Biochemist: The target is a Zn-ribbon domain-containing OB-fold protein from Bacillaceae, or possibly one domain of it.

Target sequence: MAEETKIDYGIFQEAKEFWEGVERSEFFIQRCQDCGQYIFYPRAHCPHDMGSLNYERVSGNGRILTYSIVIRTGDPQFTNLTPFVAAVVKLEEGPTLYTRIDVEDPYSITFNQEVEVVFKEQEGRKIPLFKPVNHVS

Starting minibinder, 67 residues: GEYEFEEGYDVVEVNFEDGSSVYLIRPAYDSVETFAEGLKIALKADGYYDEEEYKEQRRFFYNLISQ

A model of the two together, with the target as the first chain:
């Protein structure tokens, strides 16, 4: 990149295992070794008790806690994505995650709709998105 | 500064559980920030908002949705 962020607040380093998991299409989040709570976003220490955090592979299942629809944007980076759903997903393990919902019709989703992580290729890297869980008939 | 009044705006529909919505309209100076602000409004309305989590999540959110 032409101008890289030089500030390492620790979150870049703490996020390495998360992003390496994403590249393998695996969803890893941290768990506190003292209180047992799952933690997201990646951090150096548990926010509840300063305990050690270890990464754990998790299912990537959750539900839509809340959402909004980006109807239009003046940012060329996102013009072809609109309209799209920005959402807060509550993982079954407890933490919330701000993300984009991968659906064809952004108006088809509902509050508390079950979602699961998907990994999409974008410009030579993978990113984690969430999609509605389809029922098996 | 000066606003772009043509294609230089972001428009976000913030949805609520009661079926109502509001619109967040901003000049597109920092669109990812506007997308995150839409979620902040929704979280505040639903009682889930936490200031520290929002600050960290919106930074991480940029890395999750862009590039």
């Amino acid at each position: 990149m032409a101008e890289e962020t030089k500030i390492d607040y620790g979150i870049f380093q703490e996020a390495k295992e998360f992003w390496e998991g994403v590249e393998r299409s695996e969803f890893f989040i941290q768990r506190c070794q003292d209180c047992g709570q799952y933690i997201f976003y990646p951090r150096a220490h548990c926010p509840h008790d300063m305990g050690s955090l270890n990464y754990e592979r998790v299912s990537g299942n959750g539900r839509i806690l809340t959402y909004s629809i980006v109807i239009r944007t003046g940012d060329p980076q996102f013009t072809n994505l609109t309209p799209f759903v920005a959402a807060v997903v509550k993982l079954e393990e407890g933490p919330t995650l701000y993300t984009r919902i991968d659906v064809e019709d952004p108006y088809s989703i509902t509050f508390n709709q079950e979602v699961e992580v998907v990994f999409k290729e974008q410009e030579g890297r993978k990113i984690p998105l969430f999609k509605p869980v389809n029922h098996v008939s | 500064g000066e606003y772009e009044f043509e294609e230089g705006y972001d428009v976000v529909e913030v949805n609520f559980e009661d079926g109502s919505s509001v619109y967040l309209i901003r000049p597109a100076y920092d669109s990812v920030e506007t997308f995150a602000e839409g979620l902040k409004i929704a979280l505040k309305a639903d009682g889930y908002y936490d200031e520290e989590e929002y600050k960290e999540q919106r930074r991480f959110f940029y890395n999750l949705i862009s590039q």

Where do they meet?

Structural biologist: Every structure and outcome here is predicted, not measured. The binder's first strand pairs with target residues Ile69 to Gly74. Its first helix covers the neighbouring sheet, and its second lies along an aromatic surface including target Trp19, Phe40 and Tyr98. Each trial mutates the template, meaning the best design so far.

Biochemist: What happens to affinity when E17L/Q57I/R59W is introduced?

Structural biologist: Predicted affinity falls. Binder Leu17 keeps the contact with target Phe111, and Trp59 gains target Phe12 and Tyr41. But isoleucine cannot reproduce binder Gln57's hydrogen bonds to the target backbone at Thr96 and Tyr98, a plausible cost.

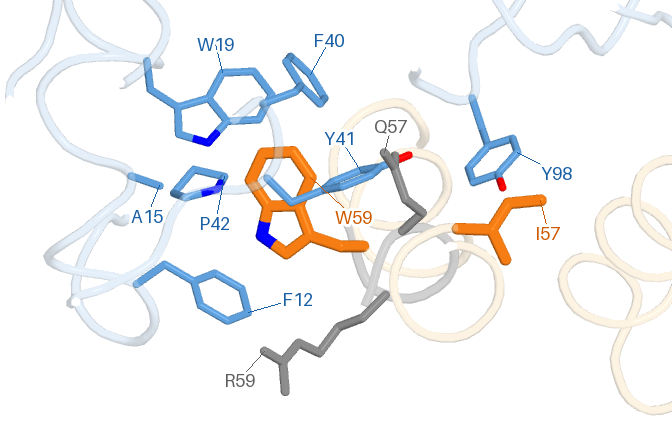
Q57I/R59W near target Phe12, Tyr41 and Tyr98, with old side chains gray, new ones orange and target residues blue. Only one of the repeated predictions is pictured each time, with dashes for its possible hydrogen bonds; the text counts only contacts that most of the models share.

Biochemist: Would E6D/E53W be a stronger or weaker candidate?

Structural biologist: Weaker, the prediction suggests. Binder position 6 loses only a glancing contact, while Trp53 keeps a hydrogen bond to target Thr96 and adds packing against target Val88 and Tyr98. These contacts don't explain the decline.

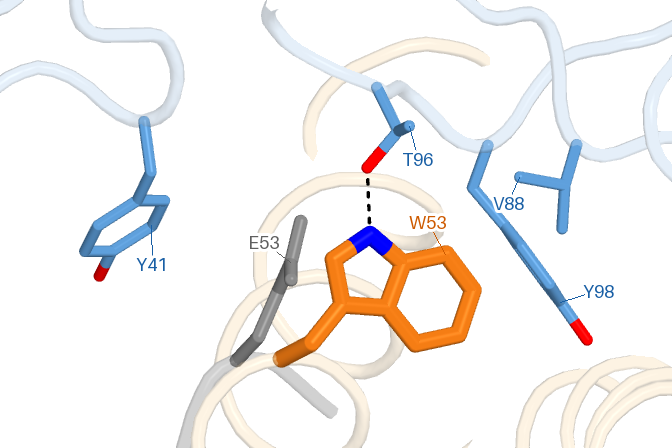
E53W beside target Val88, Thr96 and Tyr98.

Biochemist: Does A28I/R59K/F61Y hold onto the target as well as before?

Structural biologist: No, it is predicted to hold on far less well. Binder Tyr61 trades target Thr99 for Phe40 and Leu97, and binder Tyr9 loses its backbone bond to target Gly74. The added hydroxyl may suit this hydrophobic patch poorly, though it isn't tested alone.

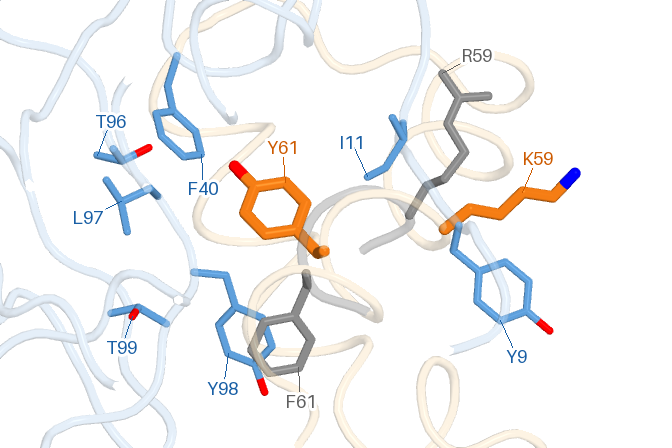
F61Y/R59K near target Ile11, Phe40, Tyr98 and Thr99.

Biochemist: What does E2P/N15F do to affinity?

Structural biologist: Computed affinity rises, and this becomes the template. Binder Asn15 touches target Tyr67 and Phe111; phenylalanine also reaches target Ile69 and Tyr107. A ring suits that largely aromatic cluster and is the likelier contributor, since binder position 2 makes no lasting contact either way.

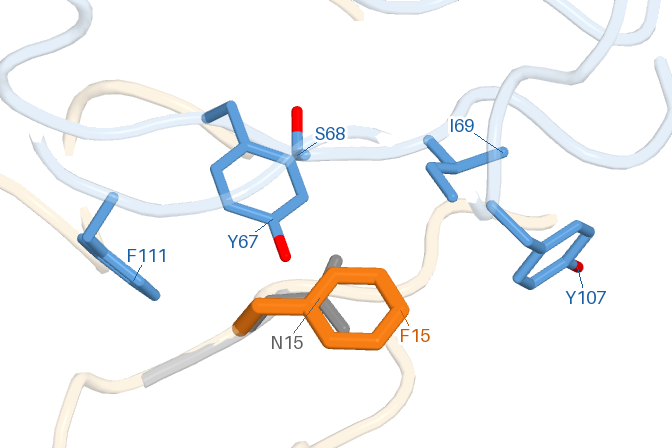
N15F among target Tyr67, Ile69, Tyr107 and Phe111.

Biochemist: Is V12F/F60W/S66E a stronger or weaker candidate?

Structural biologist: Much weaker, by prediction. Binder Phe12 still meets target Val70, but Trp60 loses target Phe12, Phe18 and Phe40, and binder Glu66 sits near the similarly negative target Asp75. Poor ring fit and repulsion could both contribute.

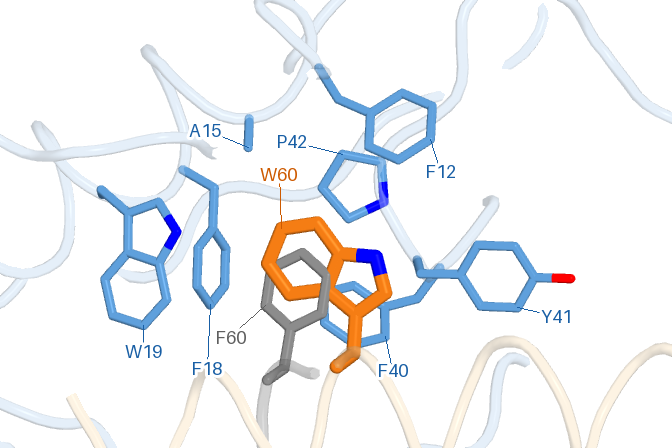
F60W near target Phe12, Phe18, Trp19 and Phe40.

Biochemist: Does E4K/E53D still hold on as well?

Structural biologist: Yes, about as well in the model, so the template stays. Binder position 4 is peripheral. The shorter Asp53 gives up the hydrogen bond to target Thr96, suggesting that bond is dispensable.

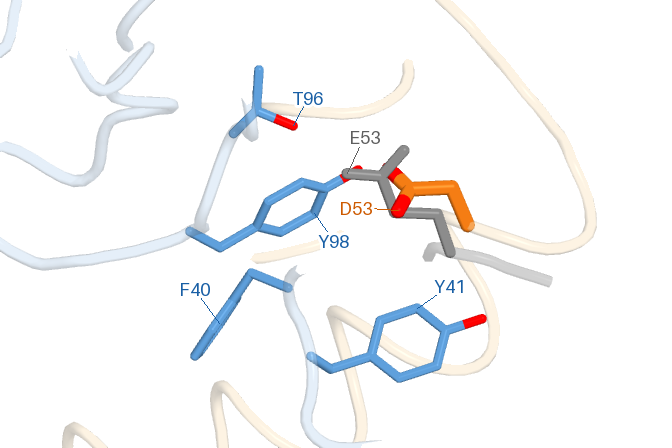
E53D near target Tyr41 and Thr96.

Biochemist: What happens to affinity with L43I/Y54F?

Structural biologist: Predicted affinity holds steady. Binder Ile43 loses target Thr66 but keeps Val88 and Tyr98. Binder Phe54 still rests against target Tyr98, so the missing hydroxyl appears unnecessary.

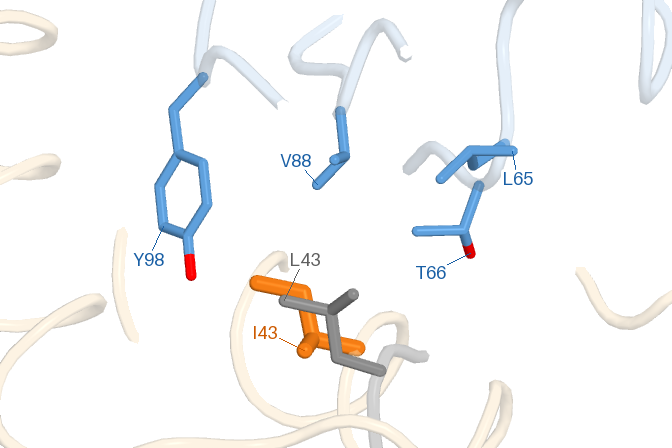
L43I beside target Thr66, Val88 and Tyr98.

Biochemist: Would Y9R/E52M be stronger or weaker?

Structural biologist: Neither; it is modelled as equivalent. Binder position 9 bonds to target Gly74 through its backbone, which arginine also supplies. Binder position 52 only grazes target Tyr41 either way.

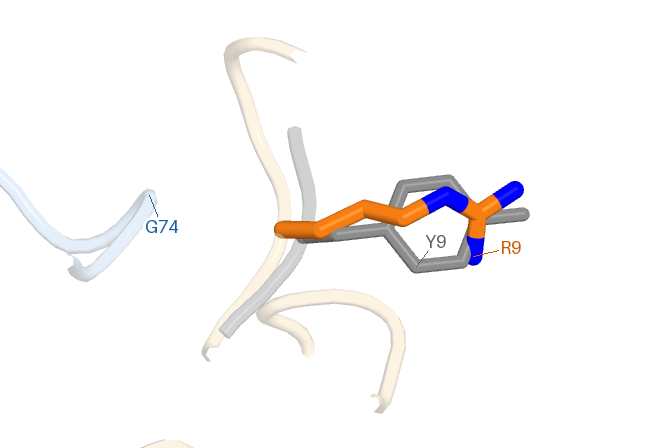
Y9R beside target Gly74.

Biochemist: Does F5E/V12F/E52Y keep its hold?

Structural biologist: No, its predicted hold is far weaker. Binder positions 5 and 52 remain marginal, and Phe12 meets target Val70 as valine does. The contacts offer no clear cause.

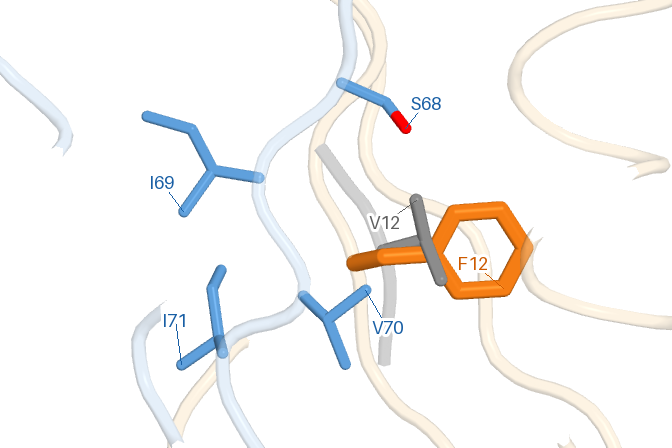
V12F beside target Val70.

Biochemist: How does affinity respond to Y48W/E56H/L64V?

Structural biologist: Computed affinity holds steady. Binder Trp48 keeps target Leu65, and Val64 keeps target Thr99 and Pro128. Binder His56 adds hydrogen bonds to the target backbone at Tyr41 and Pro42, but brings no evident net gain in this combination.

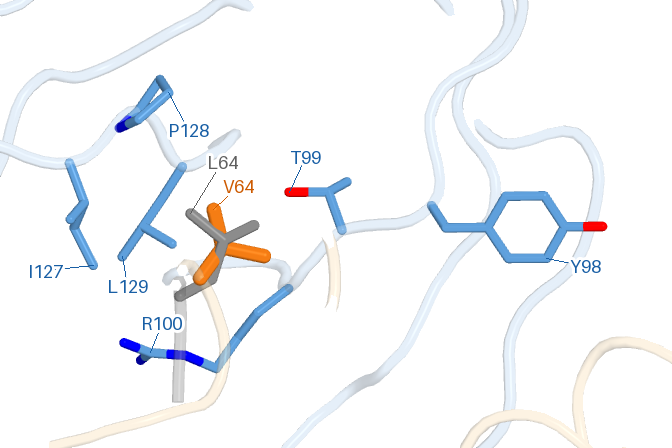
L64V near target Thr99, Arg100 and Pro128.

Biochemist: Is E56I/S66R stronger or weaker?

Structural biologist: Neither, the prediction suggests. Binder Ile56 still lies against target Tyr41. Binder Arg66 gains a backbone hydrogen bond to target Gln122 but approaches the positive target Arg125, and those effects may cancel.

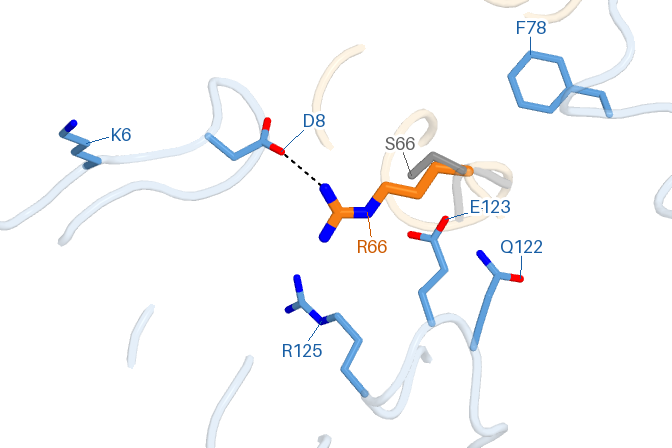
S66R near target Gln122 and Arg125.

Biochemist: Does D10E/V11T/L64Y hold on as well as the template?

Structural biologist: No, it is expected to hold on less well. Binder Glu10 preserves aspartate's contacts, but Thr11 loses packing against target Arg72. Binder Tyr64 adds hydrogen bonds, while Gln57 and Phe61 on the same helix lose some packing, perhaps displaced by the larger ring.

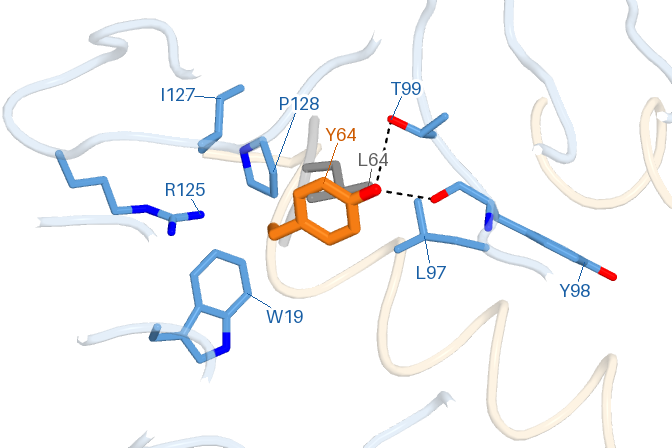
L64Y near target Trp19, Thr99 and Pro128, with the old binder laid onto the new pose.

Biochemist: What happens to affinity with E56F/S66P?

Structural biologist: Modelled affinity is about unchanged. Binder Phe56 adds target Arg43, and Pro66 settles against target Leu81 and Gln122, while binder Phe60 loses target Ala15 and Pro42. Both mutated positions seem permissive.

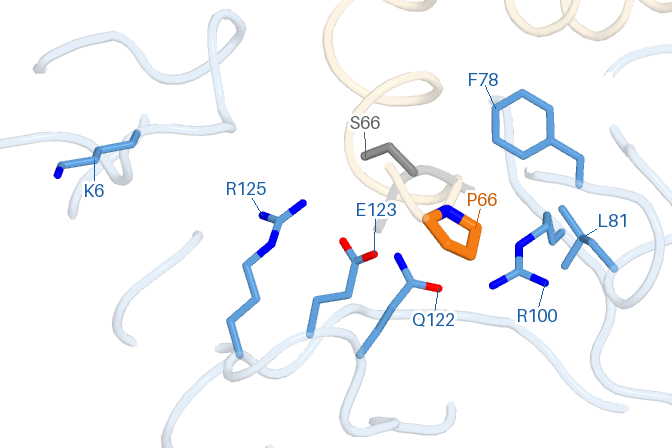
S66P near target Leu81 and Gln122.

Biochemist: Would D10Q/G38H/Q57W be stronger or weaker?

Structural biologist: Far weaker, by prediction. Binder Gln10 loses the bond to target Gly74, and His38 hardly engages. Binder Trp57, like isoleucine earlier, forfeits the bonds to the target's Thr96 and Tyr98 backbone. That again points to glutamine's amide, though neither trial isolates it.

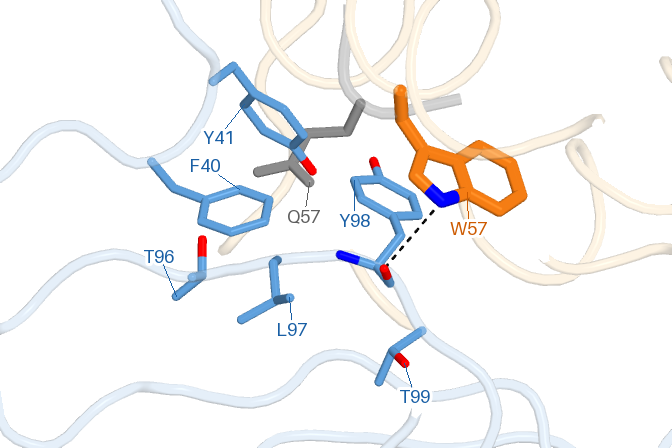
Q57W near target Tyr41, Thr96 and Tyr98.

Biochemist: Does V12F/E17W still hold on as well?

Structural biologist: Yes, about as well in the model. Binder Phe12 and Trp17 keep target Val70 and Phe111 respectively, although bonds to target Thr73 and Gly74 disappear. So V12F need not be costly, and its earlier setbacks may depend on the accompanying mutations.

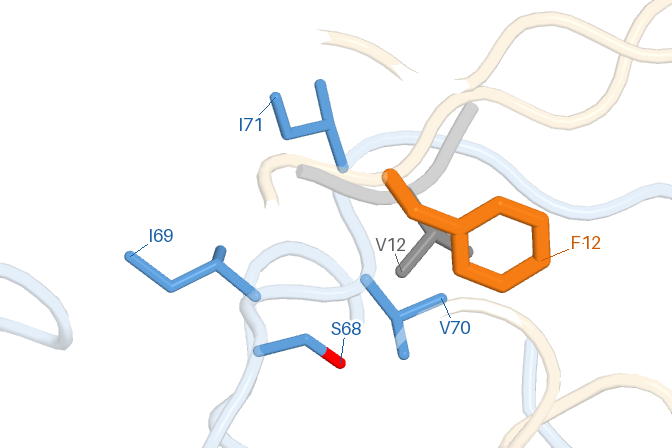
V12F near target Ile69, Val70 and Ile71.

Biochemist: What does D10N/F35W/L43V do to affinity?

Structural biologist: Predicted affinity falls sharply. Binder Asn10 loses the bond to target Gly74, and the smaller Val43 loses target Thr66 and Tyr98. Binder Trp35 keeps phenylalanine's partners and also reaches target Asp75. The first helix may be crowded at one point and underfilled at another.

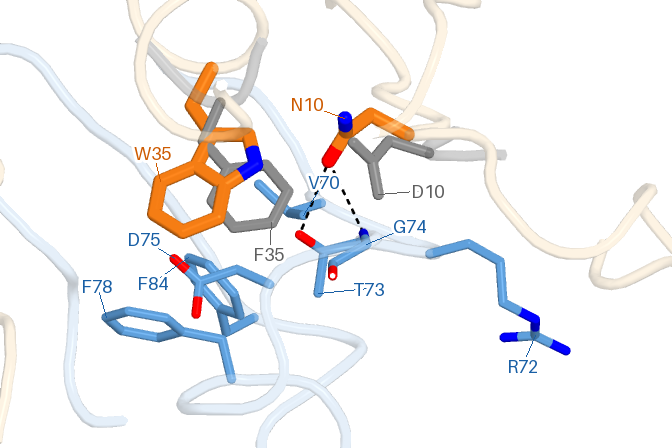
F35W/D10N near target Thr73, Gly74, Asp75 and Phe78.

Biochemist: Is E13R/A28S/V32F a stronger or weaker candidate?

Structural biologist: Stronger, the prediction suggests, and it becomes the template. Binder Arg13 keeps its backbone pairing with target Ile69 but loses Ile71, and Phe32 only brushes target Phe78. Binder Ser28 brings a hydroxyl and bonds to the target's Gly74 backbone. Binder Phe15, Ser31 and Asp46 also gain hydrogen bonds, so better seating may explain the result, though no single mutation can be credited.

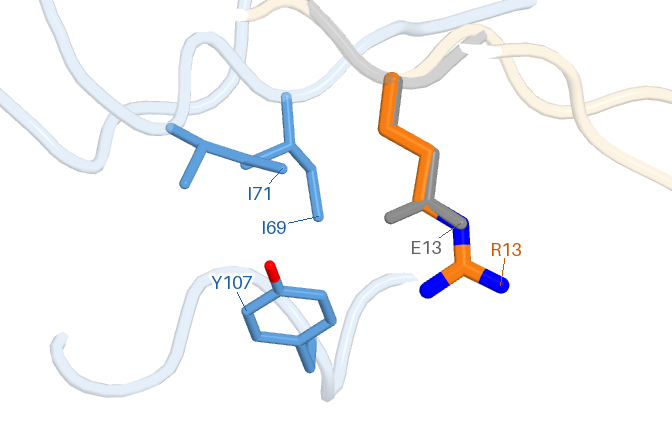
E13R near target Ile69, Ile71 and Tyr107.

Biochemist: Does G38A/E53K/F60L hold on as well as before?

Structural biologist: No, its computed hold is weaker. Binder Ala38 remains marginal and Lys53 still bonds to target Thr96, but Leu60 loses target contacts including Phe12, Ala15 and Phe18. Leucine probably underfills that aromatic pocket.

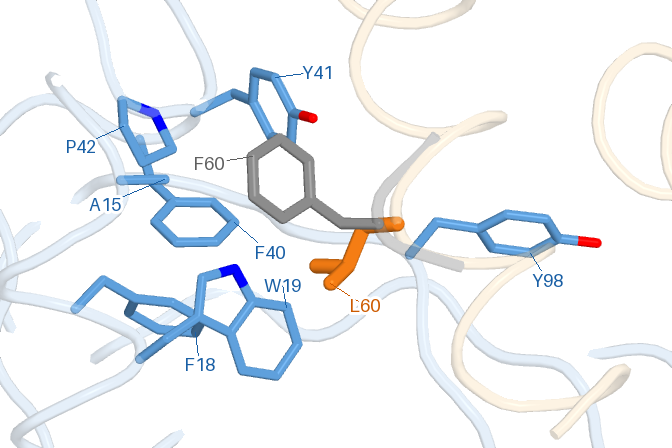
F60L near target Ala15, Phe18, Trp19 and Phe40.

Biochemist: Which design comes out best overall?

Structural biologist: The predictions favor the starting binder carrying E2P/E13R/N15F/A28S/V32F.

Final sequence: GPYEFEEGYDVVRVFFEDGSSVYLIRPSYDSFETFAEGLKIALKADGYYDEEEYKEQRRFFYNLISQ

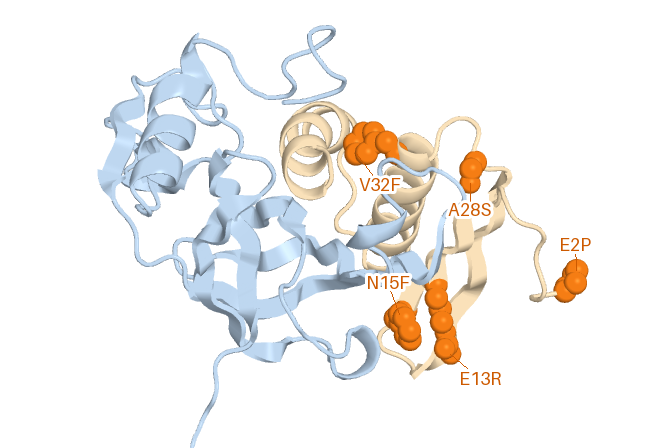
The final complex, with the target pale blue, the binder pale orange and side chains that differ from the start as orange spheres.

Biochemist: What does this target want from a binder?

Structural biologist: The predictions favor a strand paired with the target's backbone, with binder Phe15 in the cluster around target Tyr67 and Phe111. They favor hydrophobic binder Phe35, Leu39 and leucine or isoleucine at 43 over the sheet, and perhaps a small hydrogen-bond donor at 28. On the binder's second helix, they favor Gln57 bonding to the target backbone, Phe60 filling the aromatic pocket, Phe61 beside it, and leucine or valine at 64. Binder positions 9 and 56 tolerate quite different side chains.

Because the mutations come in groups, the cautions are inferences: avoid removing the binder's amide at 57, resizing its rings at 35 and 60, placing tyrosine at 61 or 64, or putting a negative charge near target Asp75. Extra contacts alone don't reliably improve predicted binding.